The target is a polymer-forming cytoskeletal protein from Rhizobium, and the sequence used here may represent just one domain of it.

Target sequence: MDDLNANIDGSIVLDRDVRFFGSVAGTLTVPAGRRFELHGSVGKDLIVEKGAAAIVAGIVHGTLINKGGDVLLTGVAERLEDRDPARPTRREAVS

The starting design is a minibinder of 65 residues: DPTLDFLARLVRRAEREGDEQYRLRIPRTYFRHSREFGPFDPESAARFEALLREVAGRFAERRAQ

Structure prediction before any mutation:
């Protein structure tokens, strides 16, 4: 898994497994078969495809869209959309 | 500071909607971000931390009643 600290002006679809400490102005997509850790920020949406895995420890300014991947949310997102009810985004329990 | 504006909006919404799951994650994200990327503007940070304390106090009042 590659550590990446870059500021990306626009949207990106990952082509490798990434631990991201930078910023994306637009939307970031995690395709099937990819693993992703967000420690930085996504300016719009974070899209996790079915068959992808993500740990979201940073900030999603738009919607975290989970299409059926293995997603753990320990950071924050403006909105959360689980598109596959069989594989909801897991969240840290409060109590 | 656009990050703090975003987080403040989330805190206010979480309190308004009774979303206690964000009660822990928002402060942790704030402090983690400050540690990872350097401190926020001091005046903005003080305002945001005051908001966190105010919201925490209101939750404590409701539990006591």
């Amino acid at each position: 898994m590659d550590d990446l600290n870059a500021n990306i002006d626009g949207s990106i679809v990952l082509d490798r497994d990434v631990r991201f400490f930078g910023s994306v102005a637009g939307t970031l997509t995690v395709p099937a078969g990819r693993r992703f850790e967000l420690h930085g920020s996504v300016g719009k949406d974070l899209i996790v495809e079915k068959g992808a895995a993500a740990i979201v420890a940073g900030i999603v300014h738009g919607t975290l869209i989970n299409k059926g991947g293995d997603v753990l949310l320990t950071g924050v997102a403006e909105r959360l959309e689980d598109r596959d009810p069989a594989r909801p985004t897991r969240r840290e329990a409060v109590s | 500071d656009p990050t703090l504006d975003f987080l403040a909006r989330l805190v206010r919404r979480a309190e308004r909607e009774g979303d206690e799951q964000y009660r822990l994650r928002i402060p942790r994200t704030y402090f983690r971000h400050s540690r990872e990327f350097g401190p926020f503007d001091p005046e903005s940070a003080a305002r945001f931390e005051a908001l966190l304390r105010e919201v925490a106090g209101r939750f404590a009042e409701r539990r006591a009643q």

The site consists mostly of target loops, which the binder meets with two helices. From binder helix 1, F6 lies against target I59, H61 and E78, L10 rests on target V76, and R9 and R13 form salt bridges with target E78. From binder helix 2, Y22, R25 and R28 hydrogen-bond to the target backbone between T74 and A77, while T29 covers target I59 and V76. Farther along that helix, R32 meets target H39 and A57, H33 meets target I59, and F37 sits against target F21 and G40.

All structures and binding outcomes described here are computed predictions, not measurements. Each variant is made from the best design so far, called the parent, and compared with it.

## Variant 1: T3F/R9Y

The helix 1 edits T3F/R9Y are expected to hurt binding severely. In the parent, binder T3 only grazes target I59, while R9 pairs with the negative charge of target E78. The variant cannot be placed on the target with confidence, so its contacts are unknown. Tyrosine cannot supply the salt bridge and phenylalanine adds bulk near target I59, but either edit could be responsible. Neither is kept.

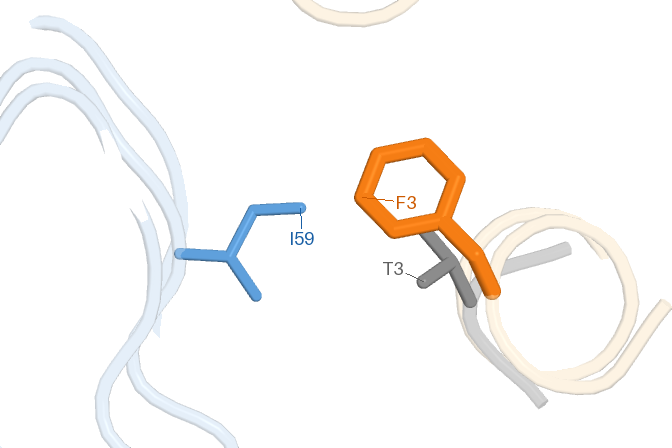
T3F beside target I59, with the old side chain in gray, the new one in orange and the target residue in blue. The close-ups each come from a single predicted structure, whose polar contacts are dashed; the text goes by what most predictions agree on, which may be fewer bonds.

## Variant 2: I26Y

I26Y, in helix 2, is expected to hurt badly and is dropped. Binder I26 makes only glancing contact with target V76, and with tyrosine there the binding arrangement becomes uncertain. Light contact need not mean spare room: a large ring may crowd the interface or the binder's own helices.

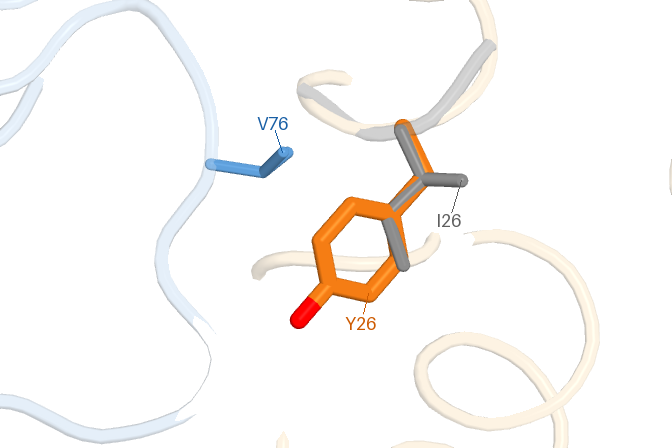
I26Y shown with target V76.

## Variant 3: L10F

With L10F in helix 1, the change is expected to hurt, so leucine stays. Binder L10 makes a nonpolar contact with target V76, whereas the phenylalanine variant has no reliable placement. Both side chains are hydrophobic, which suggests that size or shape is the difficulty.

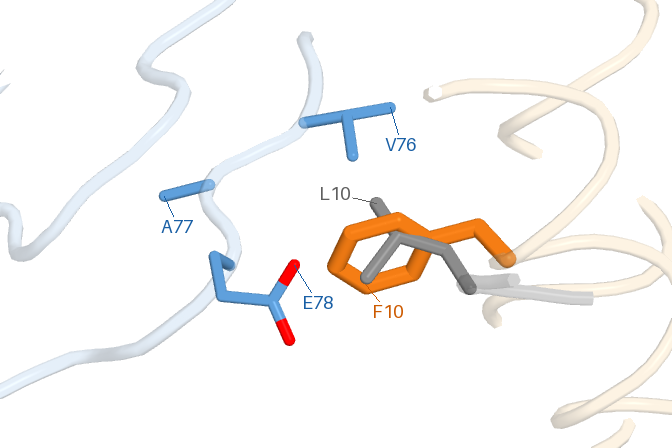
L10F next to target V76, A77 and E78.

## Variant 4: L10Y

L10Y is expected to hurt greatly and is also discarded. The leucine that rests on target V76 is again replaced by a ring, and no dependable complex emerges. Tyrosine may combine the awkward shape of phenylalanine with the cost of burying a hydroxyl group that has no partner.

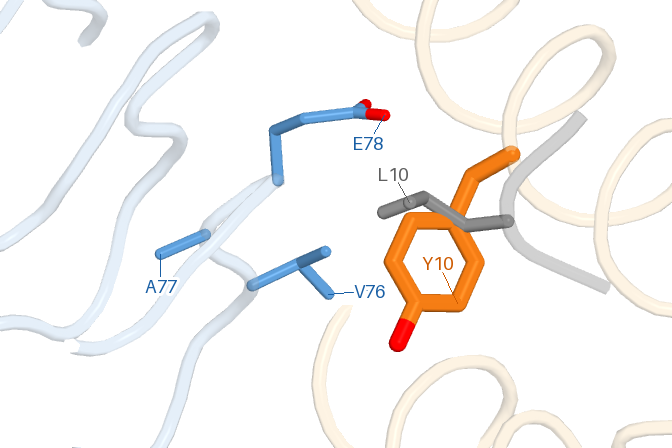
L10Y facing target V76, A77 and E78.

## Variant 5: L10F/I26G

Together, L10F/I26G are expected to hurt, leaving the parent unchanged. Both binder positions lie by target V76, L10 closely and I26 marginally, and the new contacts cannot be assigned. Removing a nearby side chain can make room for a larger one, but here the pair fares much as L10F does alone. Glycine also tends to destabilize helices.

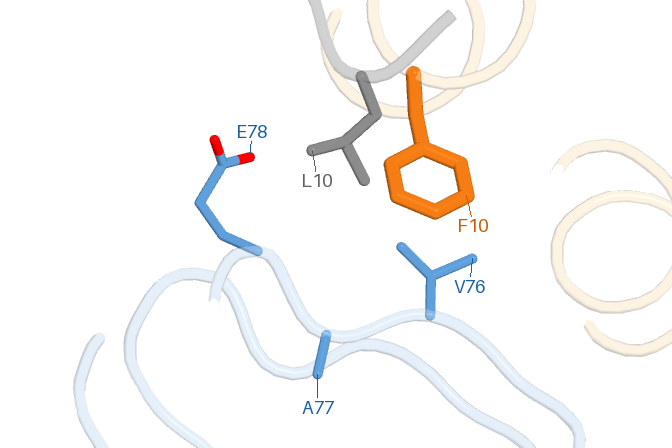
The L10F edit of this pair, with target V76, A77 and E78.

## Variant 6: F6Y

F6Y, in helix 1, is expected to hurt sharply and is not retained. The ring of binder F6 nestles among target I59, H61 and E78, but the tyrosine variant finds no convincing fit. Since the only addition is a hydroxyl, this spot probably lacks the room or the hydrogen-bond partner it needs.

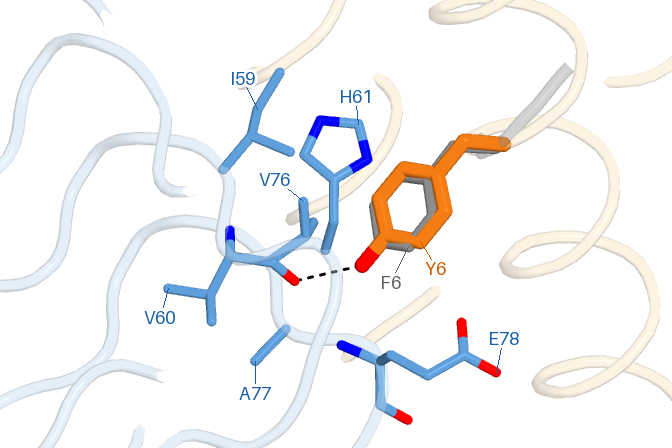
F6Y among target I59 to H61 and V76 to E78.

## Variant 7: F6A/R13E

The combination F6A/R13E is expected to hurt severely, and the parent stands. Alanine removes the binder ring that lies against target I59, H61 and E78. Glutamate replaces an arginine that engages both the backbone and the charge of target E78. The resulting complex is too uncertain to read. Lost packing and charge repulsion are both plausible causes, and this variant cannot separate them.

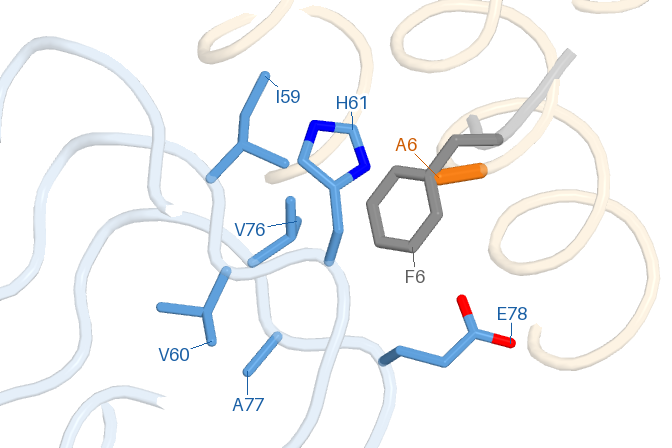
F6A with the target loops containing I59, H61, V76 and E78.

## Variant 8: F6V/I26W

F6V/I26W is expected to hurt by a wide margin, and neither edit survives. Valine offers less surface than binder F6 does to target I59, H61 and E78, while tryptophan enlarges a side chain that only brushes target V76. No trustworthy arrangement results. Added bulk on one helix apparently fails to make up for bulk removed from the other.

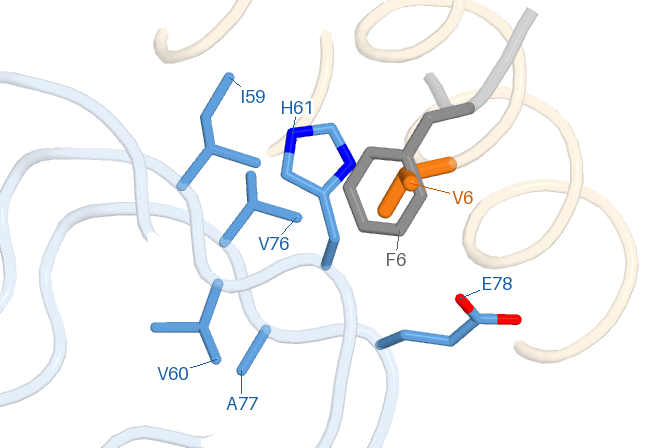
F6V near target I59, V60, H61, V76, A77 and E78.

## Variant 9: D41A

D41A, in a binder loop, is expected to make little difference. Neither aspartate nor alanine has a lasting contact with the target. Elsewhere, binder Q21 reaches target A93 and the V94 backbone, and binder L24 meets V94, while binder R32 lets go of target H39. These shifts may offset one another. The edit is not carried forward.

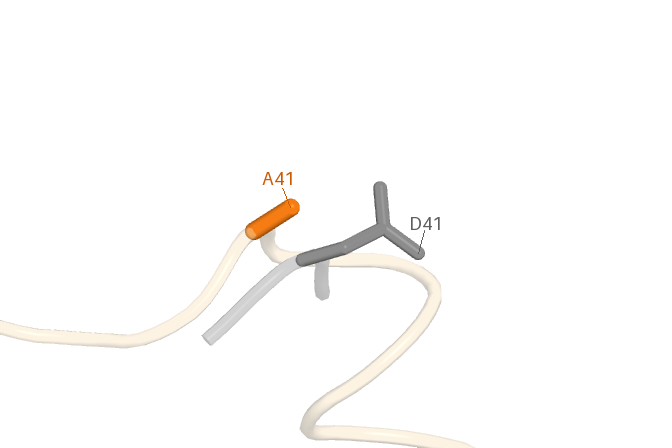
D41A, with no target residue near enough to be drawn.

## Variant 10: I26V

I26V is expected neither to help nor to hurt, so isoleucine remains. Valine skims target V76 just as isoleucine does. Binder F6 gains contact with target V60 and binder L24 with target V94, while binder R25 trades its hydrogen bond to target G75 for simple packing. Position 26 seems to accept a modest aliphatic side chain much more readily than tyrosine.

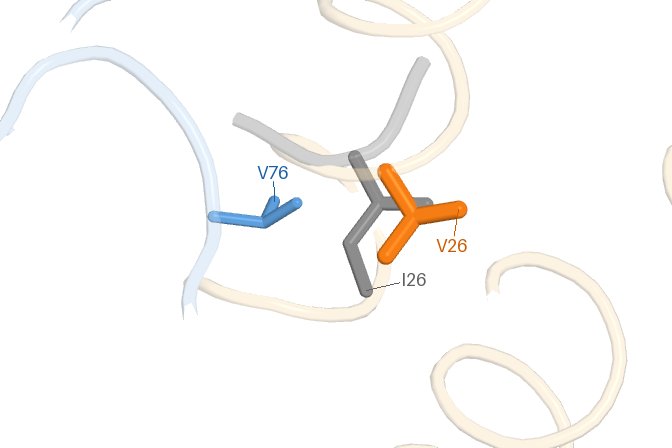
I26V alongside target V76.

## Variant 11: E36D

E36D, late in helix 2, is expected to help, and this variant becomes the parent. Binder E36 lightly brushes target F21, whereas the shorter aspartate keeps the charge but holds no steady contact here. Binder L24 gains contact with target V94, and binder R32 loses its hydrogen bond and packing with target H39. These contacts do not clearly explain the gain.

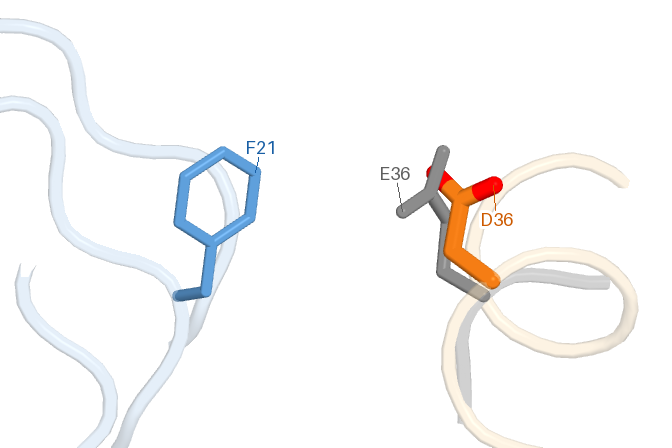
E36D near target F21.

## Variant 12: Y22F/H33F

Made together in helix 2, Y22F/H33F are expected to help, and both join E36D in the parent. Before the edits, binder Y22 lies against target A77 and hydrogen-bonds to its backbone. F22 gives up that bond and rests on target V76. Binder H33 by now scarcely reaches target I59, whereas F33 covers target G40, G58 and I59.

Glycines leave the backbone exposed, so a flat nonpolar ring may suit this patch, although neither edit can be credited alone. Binder L7 also gains contact with target I59, and binder Q21 with target A93 and the V94 backbone, while binder R25 leaves target L73.

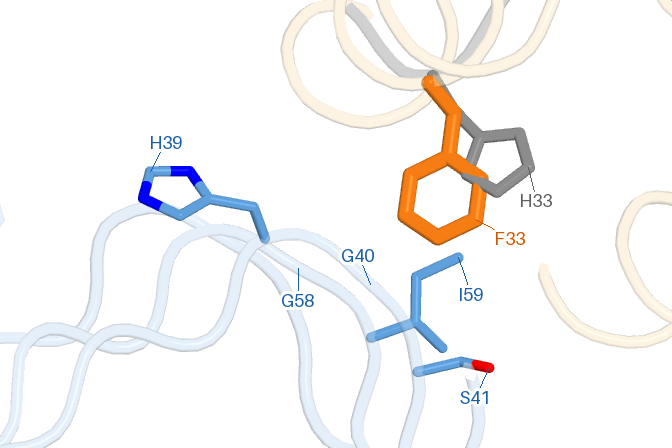
H33F with target H39, G40, S41, G58 and I59.

## Variant 13: L24W

L24W, in helix 2, is expected to hurt and is set aside. Binder L24 sits against target V94, but tryptophan only skims target E92 and V94. Binder Q21 also loses its hold on target A93 and V94, and binder F37 loses contact with target H39. The larger ring may keep the target's C-terminal stretch from settling against the helix.

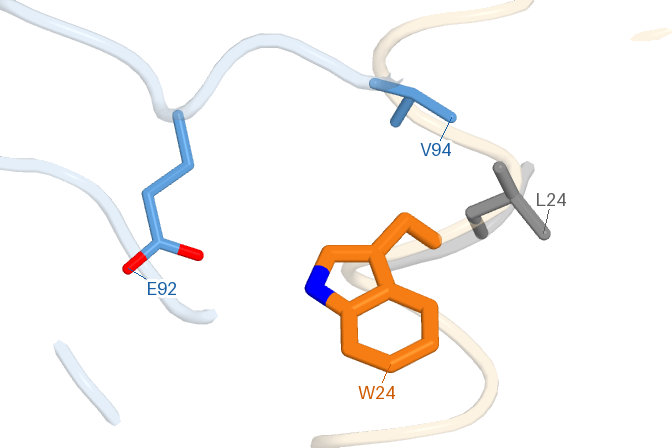
L24W beside target E92 and V94.

## Variant 14: F37W

At the end of helix 2, F37W is expected to hurt, and the parent is retained. Binder F37 spans target F21, H39 and G40, while tryptophan keeps only the contact with F21. The double ring probably fits less well against the target loop, so a bigger side chain ends up reaching less of the site.

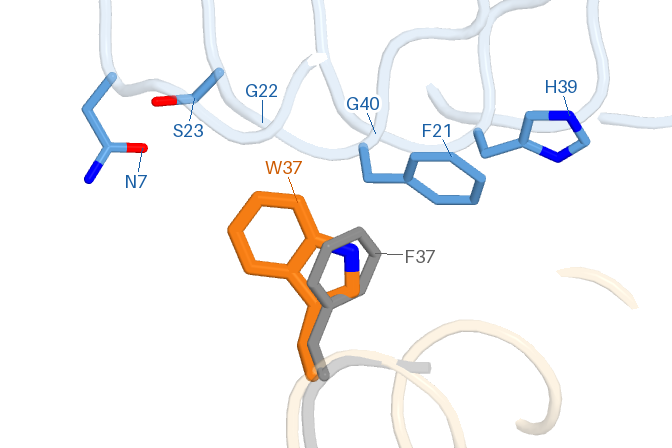
F37W among target residues including F21, G22, H39 and G40.

## Variant 15: F37N

F37N is expected to help and is carried into the new parent. In place of the ring's packing against target F21, H39 and G40, binder N37 hydrogen-bonds to the backbone of target G22 and H39. A compact amide seems to suit these backbone groups better than either phenylalanine or tryptophan does.

Other contacts shift too. Binder R25 now leans on target G75 and V94, and binder T29 on G75. Binder R32 loses its bond to the target A57 backbone, and binder F33 its contact with target G58.

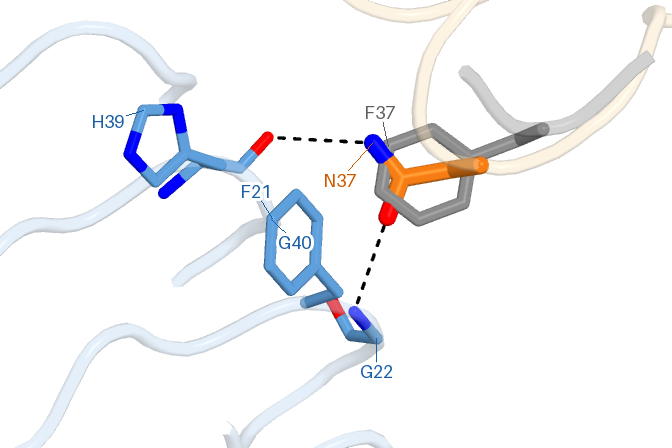
F37N facing target F21, G22, H39 and G40.

## Variant 16: R13Y

R13Y, in helix 1, is expected to hurt greatly and is rejected. In the parent, binder R13 hydrogen-bonds to the backbone of target E78, whereas tyrosine makes no persistent target contact. Arginine's reach and positive, hydrogen-donating tip probably suit this acidic spot, a reading also consistent with F6A/R13E.

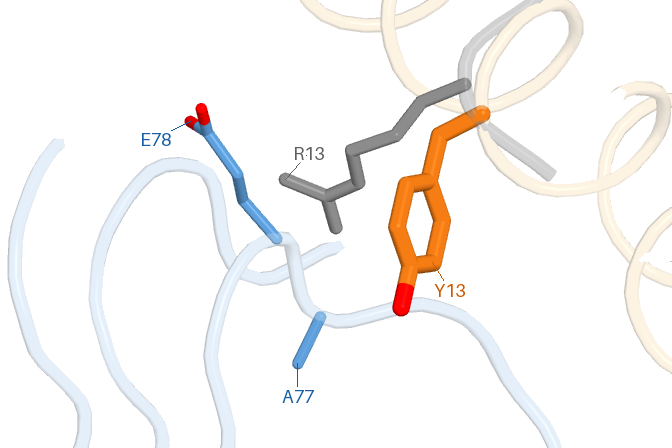
R13Y next to target A77 and E78.

## What this target wants from a binder

The best design is variant 15, which carries Y22F/H33F/E36D/F37N. It is predicted to bind far better than the starting design, with a confidently modelled interface.

Final sequence: DPTLDFLARLVRRAEREGDEQFRLRIPRTYFRFSRDNGPFDPESAARFEALLREVAGRFAERRAQ

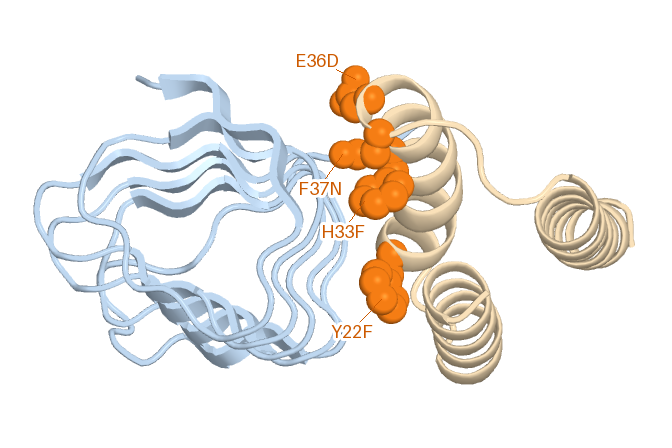
The whole final complex, with the target in pale blue, the binder in pale orange and the side chains that differ from the start as orange spheres.

The predictions favor a closely fitted nonpolar center over target I59 and V76, with phenylalanine at binder position 6 and leucine at 10, supported by L7 and T29, and isoleucine or valine at 26. Phenylalanines at binder 22 and 33 are favored as a pair, the first on target V76 and the second across target G40, S41 and I59.

Around that center, they favor polar side chains that reach the target's charges and exposed backbone. Binder R9 and R13 engage target E78, binder R25 and R28 bond to the backbone of target G75 and T74, and R28 also pairs with target E92. Binder Q21 and L24 hold the target's end near V94. Asparagine is preferred at binder 37 for its apparent fit to the backbone, and aspartate at 36, where it lies against target F21 in the final complex.

The predictions disfavor aromatic rings at binder 10, tyrosine at 6, 13 or 26, and tryptophan at 24 or 37. Shrinking F6, replacing R9 and reversing the charge of R13 also look unfavorable, though each appears only alongside another edit.